The target is hemerythrin subunit alpha from Lingula anatina.

Target sequence: VKVPEPFAWNESFATSYKNIDLEHRTLFNGLFALSEFNTRDQLLACKEVFVMHFRDEQGQMEKANYEHFEEHRGIHEGFLEKMGHWKAPVAQKDIKFGMEWLVNHIPTEDFKYKGKL

Starting minibinder sequence: SYEELKRELREIYREFRRHLLRAMRRMSGEQRRDAEEILEAGQALVSLILASDGGWQSLFMRAWVRHVKRKLPGVDLSEYGRRVVELFEDAER

A model of the two together, with the target as the first chain:
């Protein structure tokens, strides 16, 4: 999936869950903010919103007994491990990797839980 | 309300921008360039928040406030950082 320009959430990423869509918008904004203001403080904020989002999303999957919860959690853990190695100022290739990951993850993995949470 | 937060944030940033622009007239080249970067980033971050309907967006603004304090400690801008933090804390209650 192509990374949108400007890099921002749009309705093609809608999951049908309003709270999750708000969290996803925050992830887009976190990566954008990091790309525009590449500082240690922005990196920490970006990491924090990803952790909080993954926890909330996974909590909803777990509560609903979502069939693919364990696989989905593993994908999140893999991304967090990669992001955990980022150090400010973050290389643009790493920020681009995060952007590409996010725009592919939502429609390929998150859309699988539509109607099931 | 979040719309009220947006209006207040816009006002705080406008006042901050005017104050910093005035202070920049007396800054060295390096400090002035740091201030210019802070203004550009702040405008981008405010724009993100103004385009949002909620969520954890305050974390990015708070991160910007911390950076301003570290880079421009000799410029009395603490009032604006405090007001931004208080604005988001009040909204989160």
């Amino acid at each position: 999936v192509k990374v949108p320009e400007p890099f921002a959430w749009n309705e093609s990423f809608a999951t049908s869950y309003k709270n999750i869509d708000l969290e996803h918008r925050t992830l887009f904004n976190g990566l954008f903010a990091l790309s525009e203001f590449n500082t240690r403080d922005q990196l920490l904020a970006c990491k924090e919103v990803f952790v909080m989002h993954f926890r909330d999303e996974q909590g909803q999957m777990e509560k609903a007994n979502y069939e693919h919860f364990e696989e989905h959690r593993g994908i999140h853990e893999g991304f967090l491990e990669k992001m955990g190695h980022w150090k400010a100022p973050v290389a643009q290739k790493d920020i681009k990797f995060g952007m590409e990951w996010l725009v592919n993850h939502i429609p390929t993995e998150d859309f699988k839980y539509k109607g099931k949470l | 309300s979040y719309e009220e937060l947006k209006r207040e944030l816009r006002e705080i940033y406008r006042e901050f921008r005017r104050h910093l622009l005035r202070a920049m007239r007396r800054m060295s080249g390096e400090q002035r360039r740091d201030a210019e970067e802070i203004l550009e980033a702040g405008q981008a971050l405010v724009s993100l928040i103004l385009a949002s309907d909620g969520g954890w967006q305050s974390l990015f603004m708070r991160a910007w406030v911390r950076h301003v304090k570290r880079k421009l400690p000799g410029v009395d801008l603490s009032e604006y950082g405090r007001r931004v933090v208080e604005l988001f804390e009040d909204a989160e209650r």

Every structure and outcome described here is a prediction, and none rests on a binding measurement.

## Trial 1: E37L, L48Y, R70N

The swaps E37L, L48Y and R70N are predicted to destabilize the complex greatly, so the starting design remains the baseline, the best design so far. In it, binder Leu48 on helix 2 rests against target Asn29 and Phe32, Arg70 pairs with target Asp41, and Glu37 grazes target Phe37. The variant cannot be placed reliably on the target, so contacts cannot show which swap is responsible.

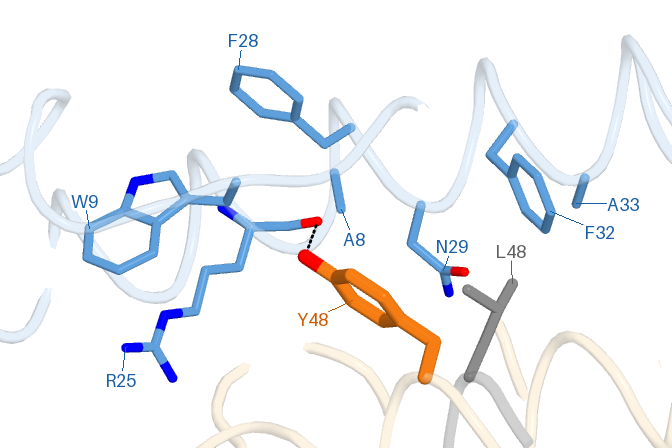
L48Y, with the old side chain gray, the new one orange, and target residues including Asn29 and Phe32 blue. Throughout, dashed lines are the polar contacts of just the one model drawn; a bond that most other predictions lack is treated as absent in the text.

## Trial 2: A41K, Q57I, F60P

Combining A41K, Q57I and F60P is predicted to destabilize the complex. Binder Phe60, on helix 3, lies across target Thr26, Asn29, Gly30, Ala45 and Val49. The variant docks differently: Pro60 meets target Val49 and Met52, Ile57 touches target Thr26 without hydrogen bonding, and position 41 leaves target Phe37. Trading a broad aromatic ring for helix-distorting proline is a plausible cause, though it is not isolated.

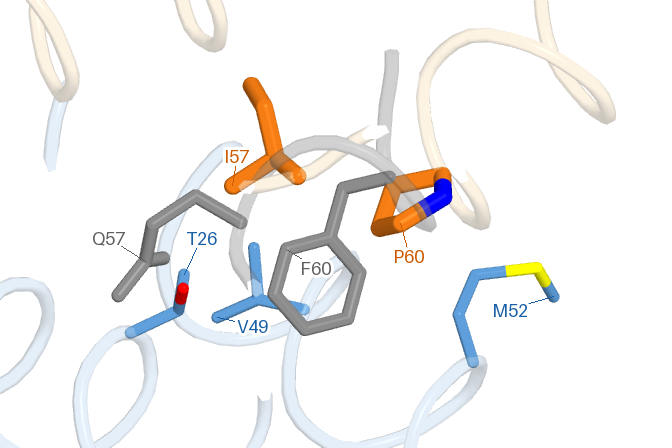
F60P and Q57I near target Thr26, Val49 and Met52, with the old binder laid onto the new pose.

## Trial 3: Q57L, L59F

With Q57L and L59F, the predicted complex is less stable. In the binder loop before helix 3, Gln57 hydrogen bonds to target Thr26 and Asn29, whereas leucine only brushes Asn29. Binder Phe59 keeps the contact with target Glu48 and adds Val49 and Met52. Extra hydrophobic contact is evidently no guarantee of improvement.

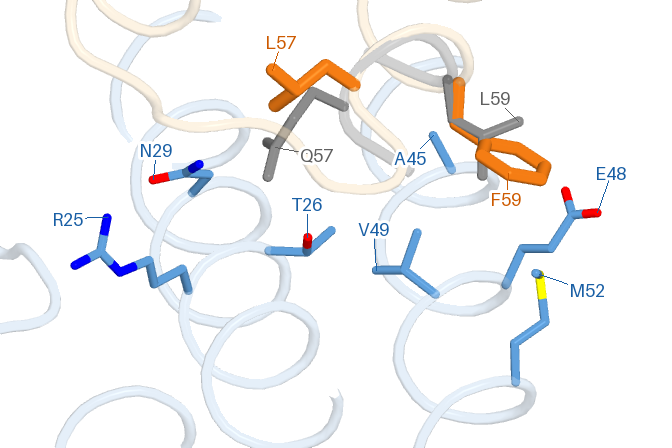
L59F and Q57L beside target Thr26, Asn29, Glu48, Val49 and Met52.

## Trial 4: A41I, L59F

Pairing A41I with L59F probably destabilizes the modelled complex. The binder shifts, moving position 41 from target Phe37 to the edge of Leu44 and Glu48, and position 59 from target Glu48 to Glu23, Met52 and Asp56. The larger hydrophobic side chains may favor a different, less suitable placement.

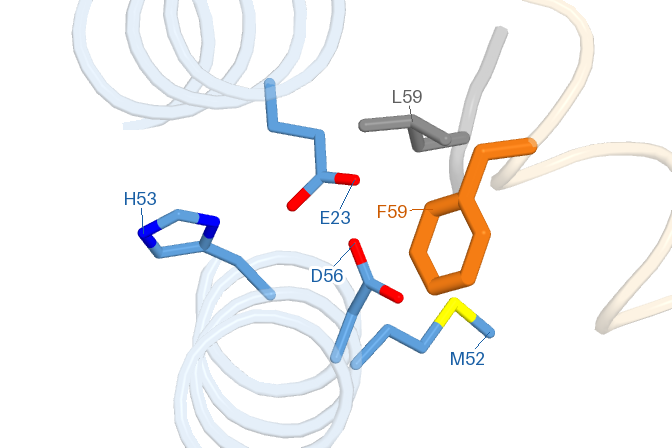
L59F near target Glu23, Met52, His53 and Asp56, with the old binder laid onto the new pose.

## Trial 5: R26E, A44R, V85L

R26E, A44R and V85L are predicted to destabilize the complex, though with some doubt. Binder positions 26 and 85 have no lasting target contact before or after, and Arg44 only just reaches target Glu36. Binder Leu45 gains contact with target Phe37, while binder Arg66 loses its salt bridge to target Asp41. These mixed changes offer no clear explanation.

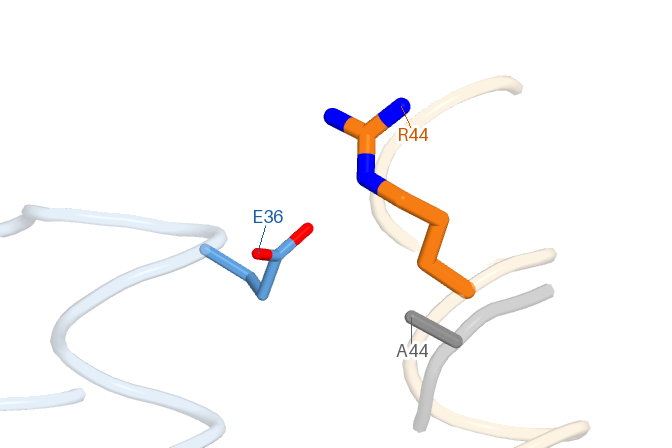
A44R beside target Glu36.

## Trial 6: L48Q, Q57T, R70E

Together, L48Q, Q57T and R70E are predicted to stabilize the complex greatly, and this variant becomes the baseline. Binder Gln48 retains leucine's contact with target Phe32, and its amide adds a hydrogen bond to the backbone of target Phe7. Binder Thr57 gives up the bonds to target Thr26 and Asn29, but the backbone of binder Gly54 now bonds to Asn29.

At binder position 70, glutamate removes a positive charge near target Arg40, yet turns a salt bridge with target Asp41 into a meeting of like charges. The gain may come from the new backbone hydrogen bonds and a resettled loop, but no single swap can take the credit.

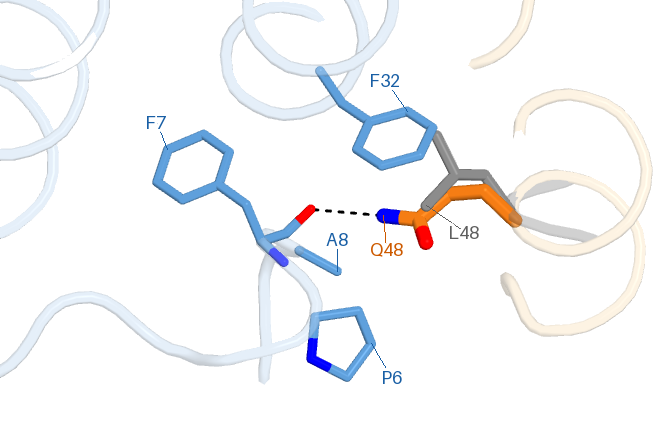
L48Q near target Pro6, Phe7, Ala8 and Phe32, with the old binder laid onto the new pose.

## Trial 7: A41K, A44R

A41K and A44R are predicted to stabilize the complex, and both enter the baseline. The alanines, about a turn apart on binder helix 2, offer only small surfaces to target Phe37 and Glu36. Binder Lys41 keeps the Phe37 contact and hydrogen bonds to the backbone of target Glu36, while binder Arg44 forms a salt bridge with its carboxylate. Long, basic side chains seem to suit this site because they supply both packing surface and a polar tip.

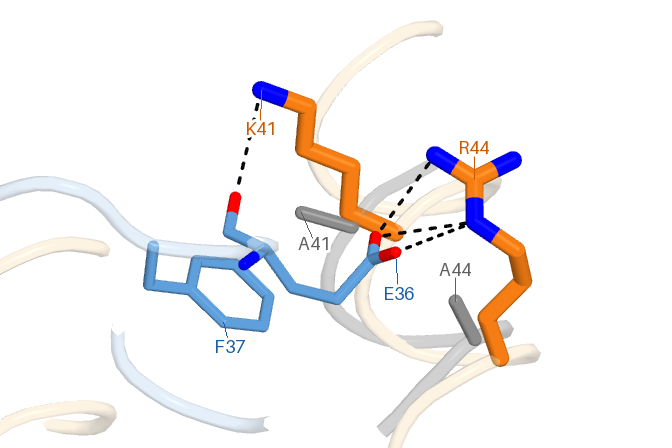
A41K and A44R beside target Glu36 and Phe37.

## Trial 8: W64V, R66K, L77V

The prediction for W64V, R66K and L77V is a destabilized complex. Binder Val64 still touches target Phe37, Lys66 preserves the salt bridge to target Asp41, and position 77 stays off the interface. However, the lysine approaches the like charge of target Arg40, and binder residues 54 to 56 lose their hold on target Asn29. The contacts do not single out a cause.

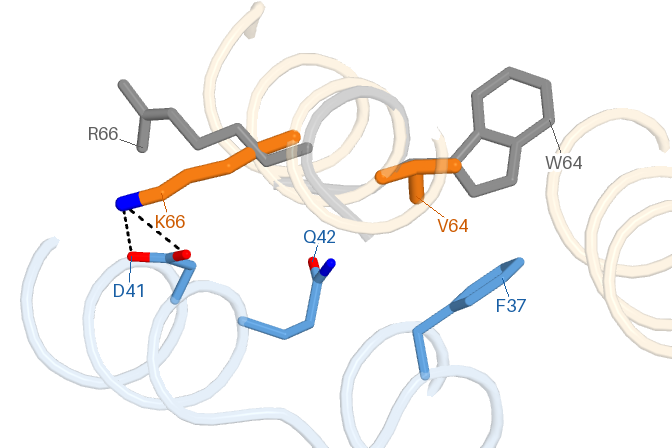
R66K and W64V beside target Phe37, Asp41 and Gln42.

## Trial 9: K41R, Q48R, D53E

K41R, Q48R and D53E leave predicted stability about the same, and the baseline stands. The binder's new arginines reproduce the hydrogen bonds to the backbones of target Glu36 and Phe7, suggesting that different long donors can serve. Binder Glu53 forms a salt bridge with target Arg25, which aspartate hardly reaches, but also nears the negative charge of target Glu11.

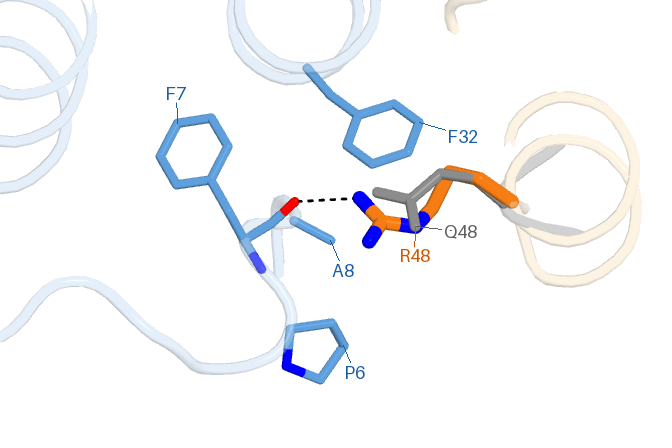
Q48R beside target Pro6, Phe7, Ala8 and Phe32.

## Trial 10: Q48R, A51E, W56I

Introducing Q48R, A51E and W56I is predicted to destabilize the complex. Binder Arg48 adds contacts with target Ala8 and Asn29, and position 51 stays clear of the target. Binder Trp56 spans target Asn29 and Phe32, but isoleucine reaches only Asn29, and the neighboring glycines lose some backbone hydrogen bonding. Since Arg48 is tolerated in trial 9, suspicion falls on the lost tryptophan, although A51E may contribute.

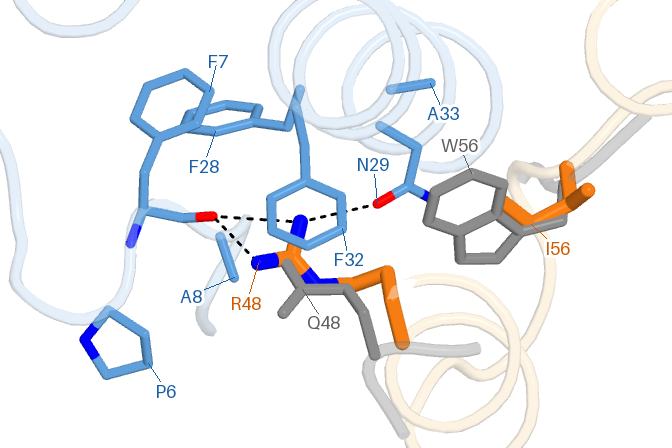
Q48R and W56I beside target Phe7, Ala8, Asn29 and Phe32.

## Trial 11: Q48M, W64V

Q48M with W64V makes little difference to predicted stability, and neither is adopted here. Binder Met48 lies against target Ala8 and Phe32 without bonding to target Phe7, so packing can apparently replace that hydrogen bond. Binder Val64 maintains contact with target Phe37. The binder loop releases target Asn29 as in trial 8, suggesting that this loss alone need not be costly.

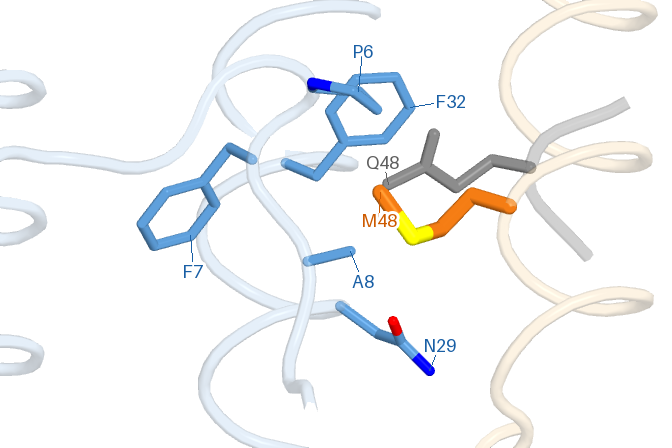
Q48M beside target Phe7, Ala8, Asn29 and Phe32.

## Trial 12: D53S, R66K

The swaps D53S and R66K are predicted to be roughly neutral, leaving the baseline in place. Binder Ser53 replaces a glancing contact with a backbone hydrogen bond to target Arg25, and Lys66 conserves the charge pairing with target Asp41. Added packing along binder helix 2 may offset the loop's lost contacts with target Asn29.

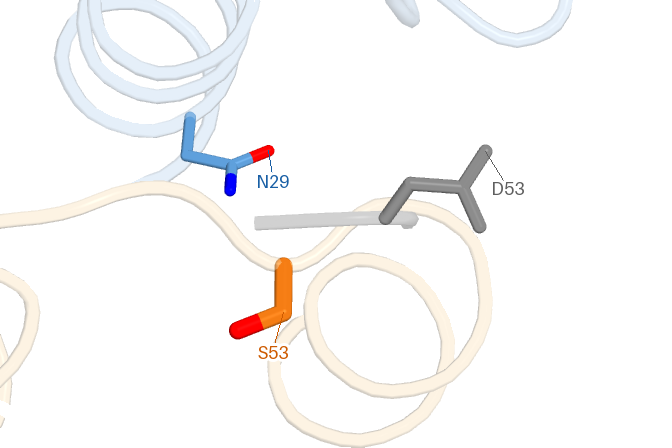
D53S near target Asn29, with the old binder laid onto the new pose.

## Trial 13: L59A, D90E

After L59A and D90E, the modelled complex is about as stable as the baseline, which is retained. Binder Ala59 loses leucine's contact with target Glu48 and merely skims target Ala45, while position 90 on binder helix 4 remains outside the interface. The leucine's packing therefore appears to contribute little.

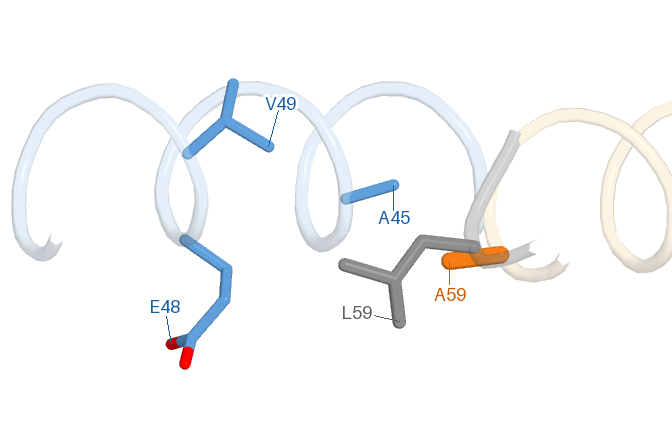
L59A beside target Ala45, Glu48 and Val49.

## Trial 14: W56L, L59R, F60L

W56L, L59R and F60L are predicted to destabilize the complex severely. Binder Leu60 keeps only target Gly30 and Ala45 from the broad patch that phenylalanine covers, and binder Leu56 fails to reach target Phe32. A new salt bridge from binder Arg59 to target Glu48 does not compensate. Taken with trials 2 and 10, this suggests that the aromatic rings cover surface that smaller side chains cannot, though neither is changed alone.

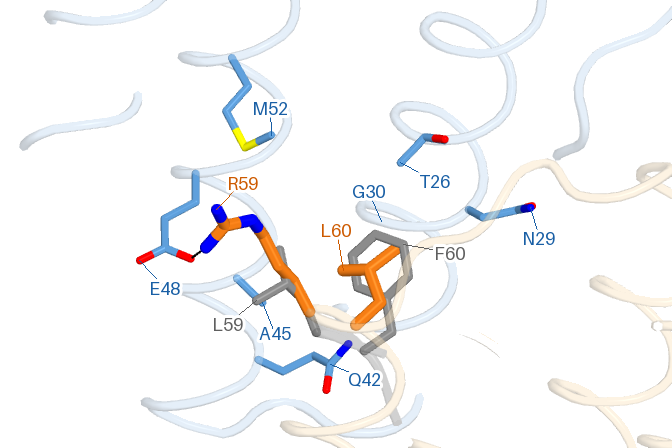
F60L and L59R among target Thr26, Asn29, Gly30, Ala45, Glu48 and Met52.

## Trial 15: D53E, W64V, R66K

The combination of D53E, W64V and R66K is predicted to stabilize the complex slightly, and it becomes the baseline. Binder Glu53, one methylene longer than aspartate, pairs with target Arg25 despite nearby target Glu11. Binder Val64 and Lys66 preserve the contacts with target Phe37 and Asp41, while binder Trp56 slips off target Phe32, so that particular contact seems dispensable.

Trial 8 shares two of these swaps, so the difference lies in adding D53E, omitting L77V, or both. The new salt bridge may help, but it also forms in trial 9 without a net gain.

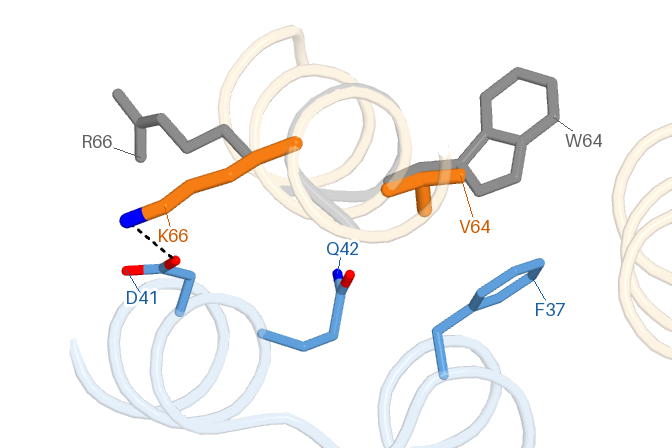
W64V and R66K beside target Phe37, Asp41 and Gln42.

## Trial 16: Q48R, P73S, G74S

Q48R, P73S and G74S have no appreciable predicted effect and are not carried forward. Like glutamine, binder Arg48 bonds to the backbone of target Phe7 and leans on target Phe32. Binder loop positions 73 and 74 have no persistent target contact in either form, consistent with the neutral outcome.

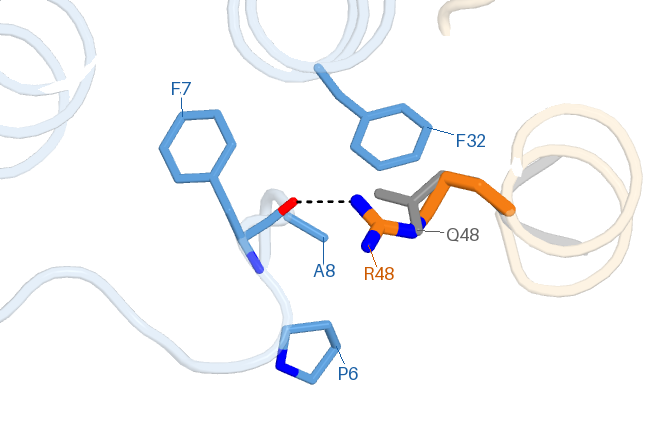
Q48R near target Pro6, Phe7, Ala8 and Phe32.

## Trial 17: L59A, V64P, E70R

Making L59A, V64P and E70R together is predicted to destabilize the complex. Binder Ala59 leaves target Glu48, Arg70 only grazes target Thr39, and Pro64 still meets target Phe37. Proline lacks the amide hydrogen needed within a helix and may distort helix 3, which would fit the lost backbone hydrogen bond between binder Phe60 and target Gln42. L59A is tolerated in trial 13, but E70R cannot be excluded as a cause.

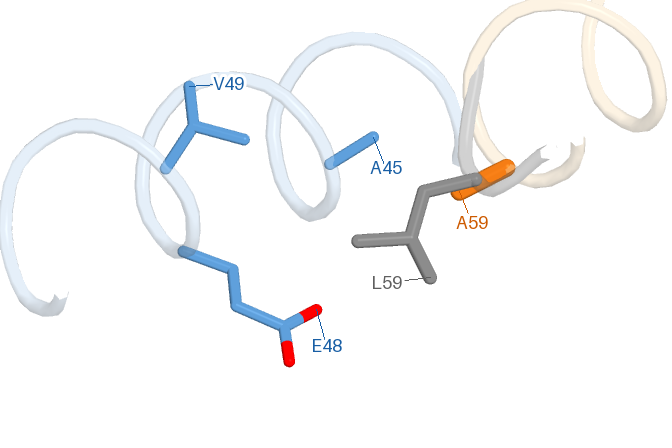
L59A near target Ala45, Glu48 and Val49.

## Trial 18: Q48M, L59V, V64I

With Q48M, L59V and V64I, predicted stability is essentially unchanged, and the baseline holds. Binder Met48 exchanges the bond to target Phe7 for packing against target Pro6 and Ala8, while keeping Phe32. Binder Val59 meets target Ala45 instead of Glu48, and Ile64 stays on target Phe37. These positions appear to accept several side chain shapes.

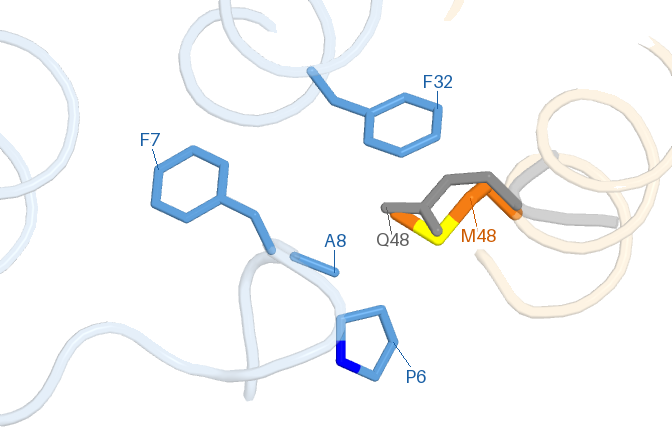
Q48M beside target Pro6, Phe7, Ala8 and Phe32.

## The final design

The best design overall comes from trial 15. It carries A41K, A44R, L48Q, D53E, Q57T, W64V, R66K and R70E, and its complex is predicted to be far more stable than that of the starting design.

Final sequence: SYEELKRELREIYREFRRHLLRAMRRMSGEQRRDAEEILEKGQRLVSQILASEGGWTSLFMRAVVKHVKEKLPGVDLSEYGRRVVELFEDAER

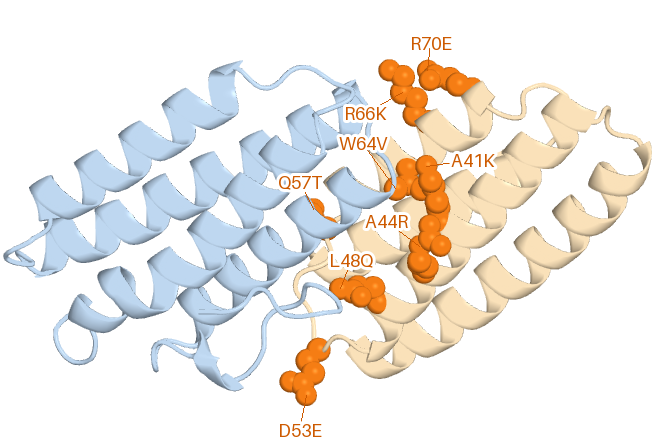
The whole final complex, with the target pale blue, the binder pale orange, and side chains that differ from the start as orange spheres.

## What this target wants from a binder

The predictions favor aromatic side chains at binder positions 60 and 56, with Phe60 covering target Thr26, Asn29, Gly30, Ala45 and Val49, and Trp56 resting on target Asn29. On helix 2, they favor long, basic residues at 41 and 44 facing target Glu36 and Phe37, alongside binder Leu45 against target Phe32 and Phe37. Binder position 48 suits a long, flexible side chain (glutamine, arginine or methionine) that reaches from target Phe32 to the loop around Phe7. Gln48, Thr57 and Glu70 together give the largest predicted gain, although the last two end without lasting target contacts.

Elsewhere on the binder, the predictions allow tryptophan, valine or isoleucine at 64 against target Phe37, either lysine or arginine at 66 opposite target Asp41, and a small or medium aliphatic residue at 59. Glutamate at 53, facing target Arg25, offers at most a small benefit. The changes to avoid, each seen only alongside other swaps, are shrinking Trp56 or Phe60, placing proline in helix 3, and introducing tyrosine at 48 or phenylalanine at 59.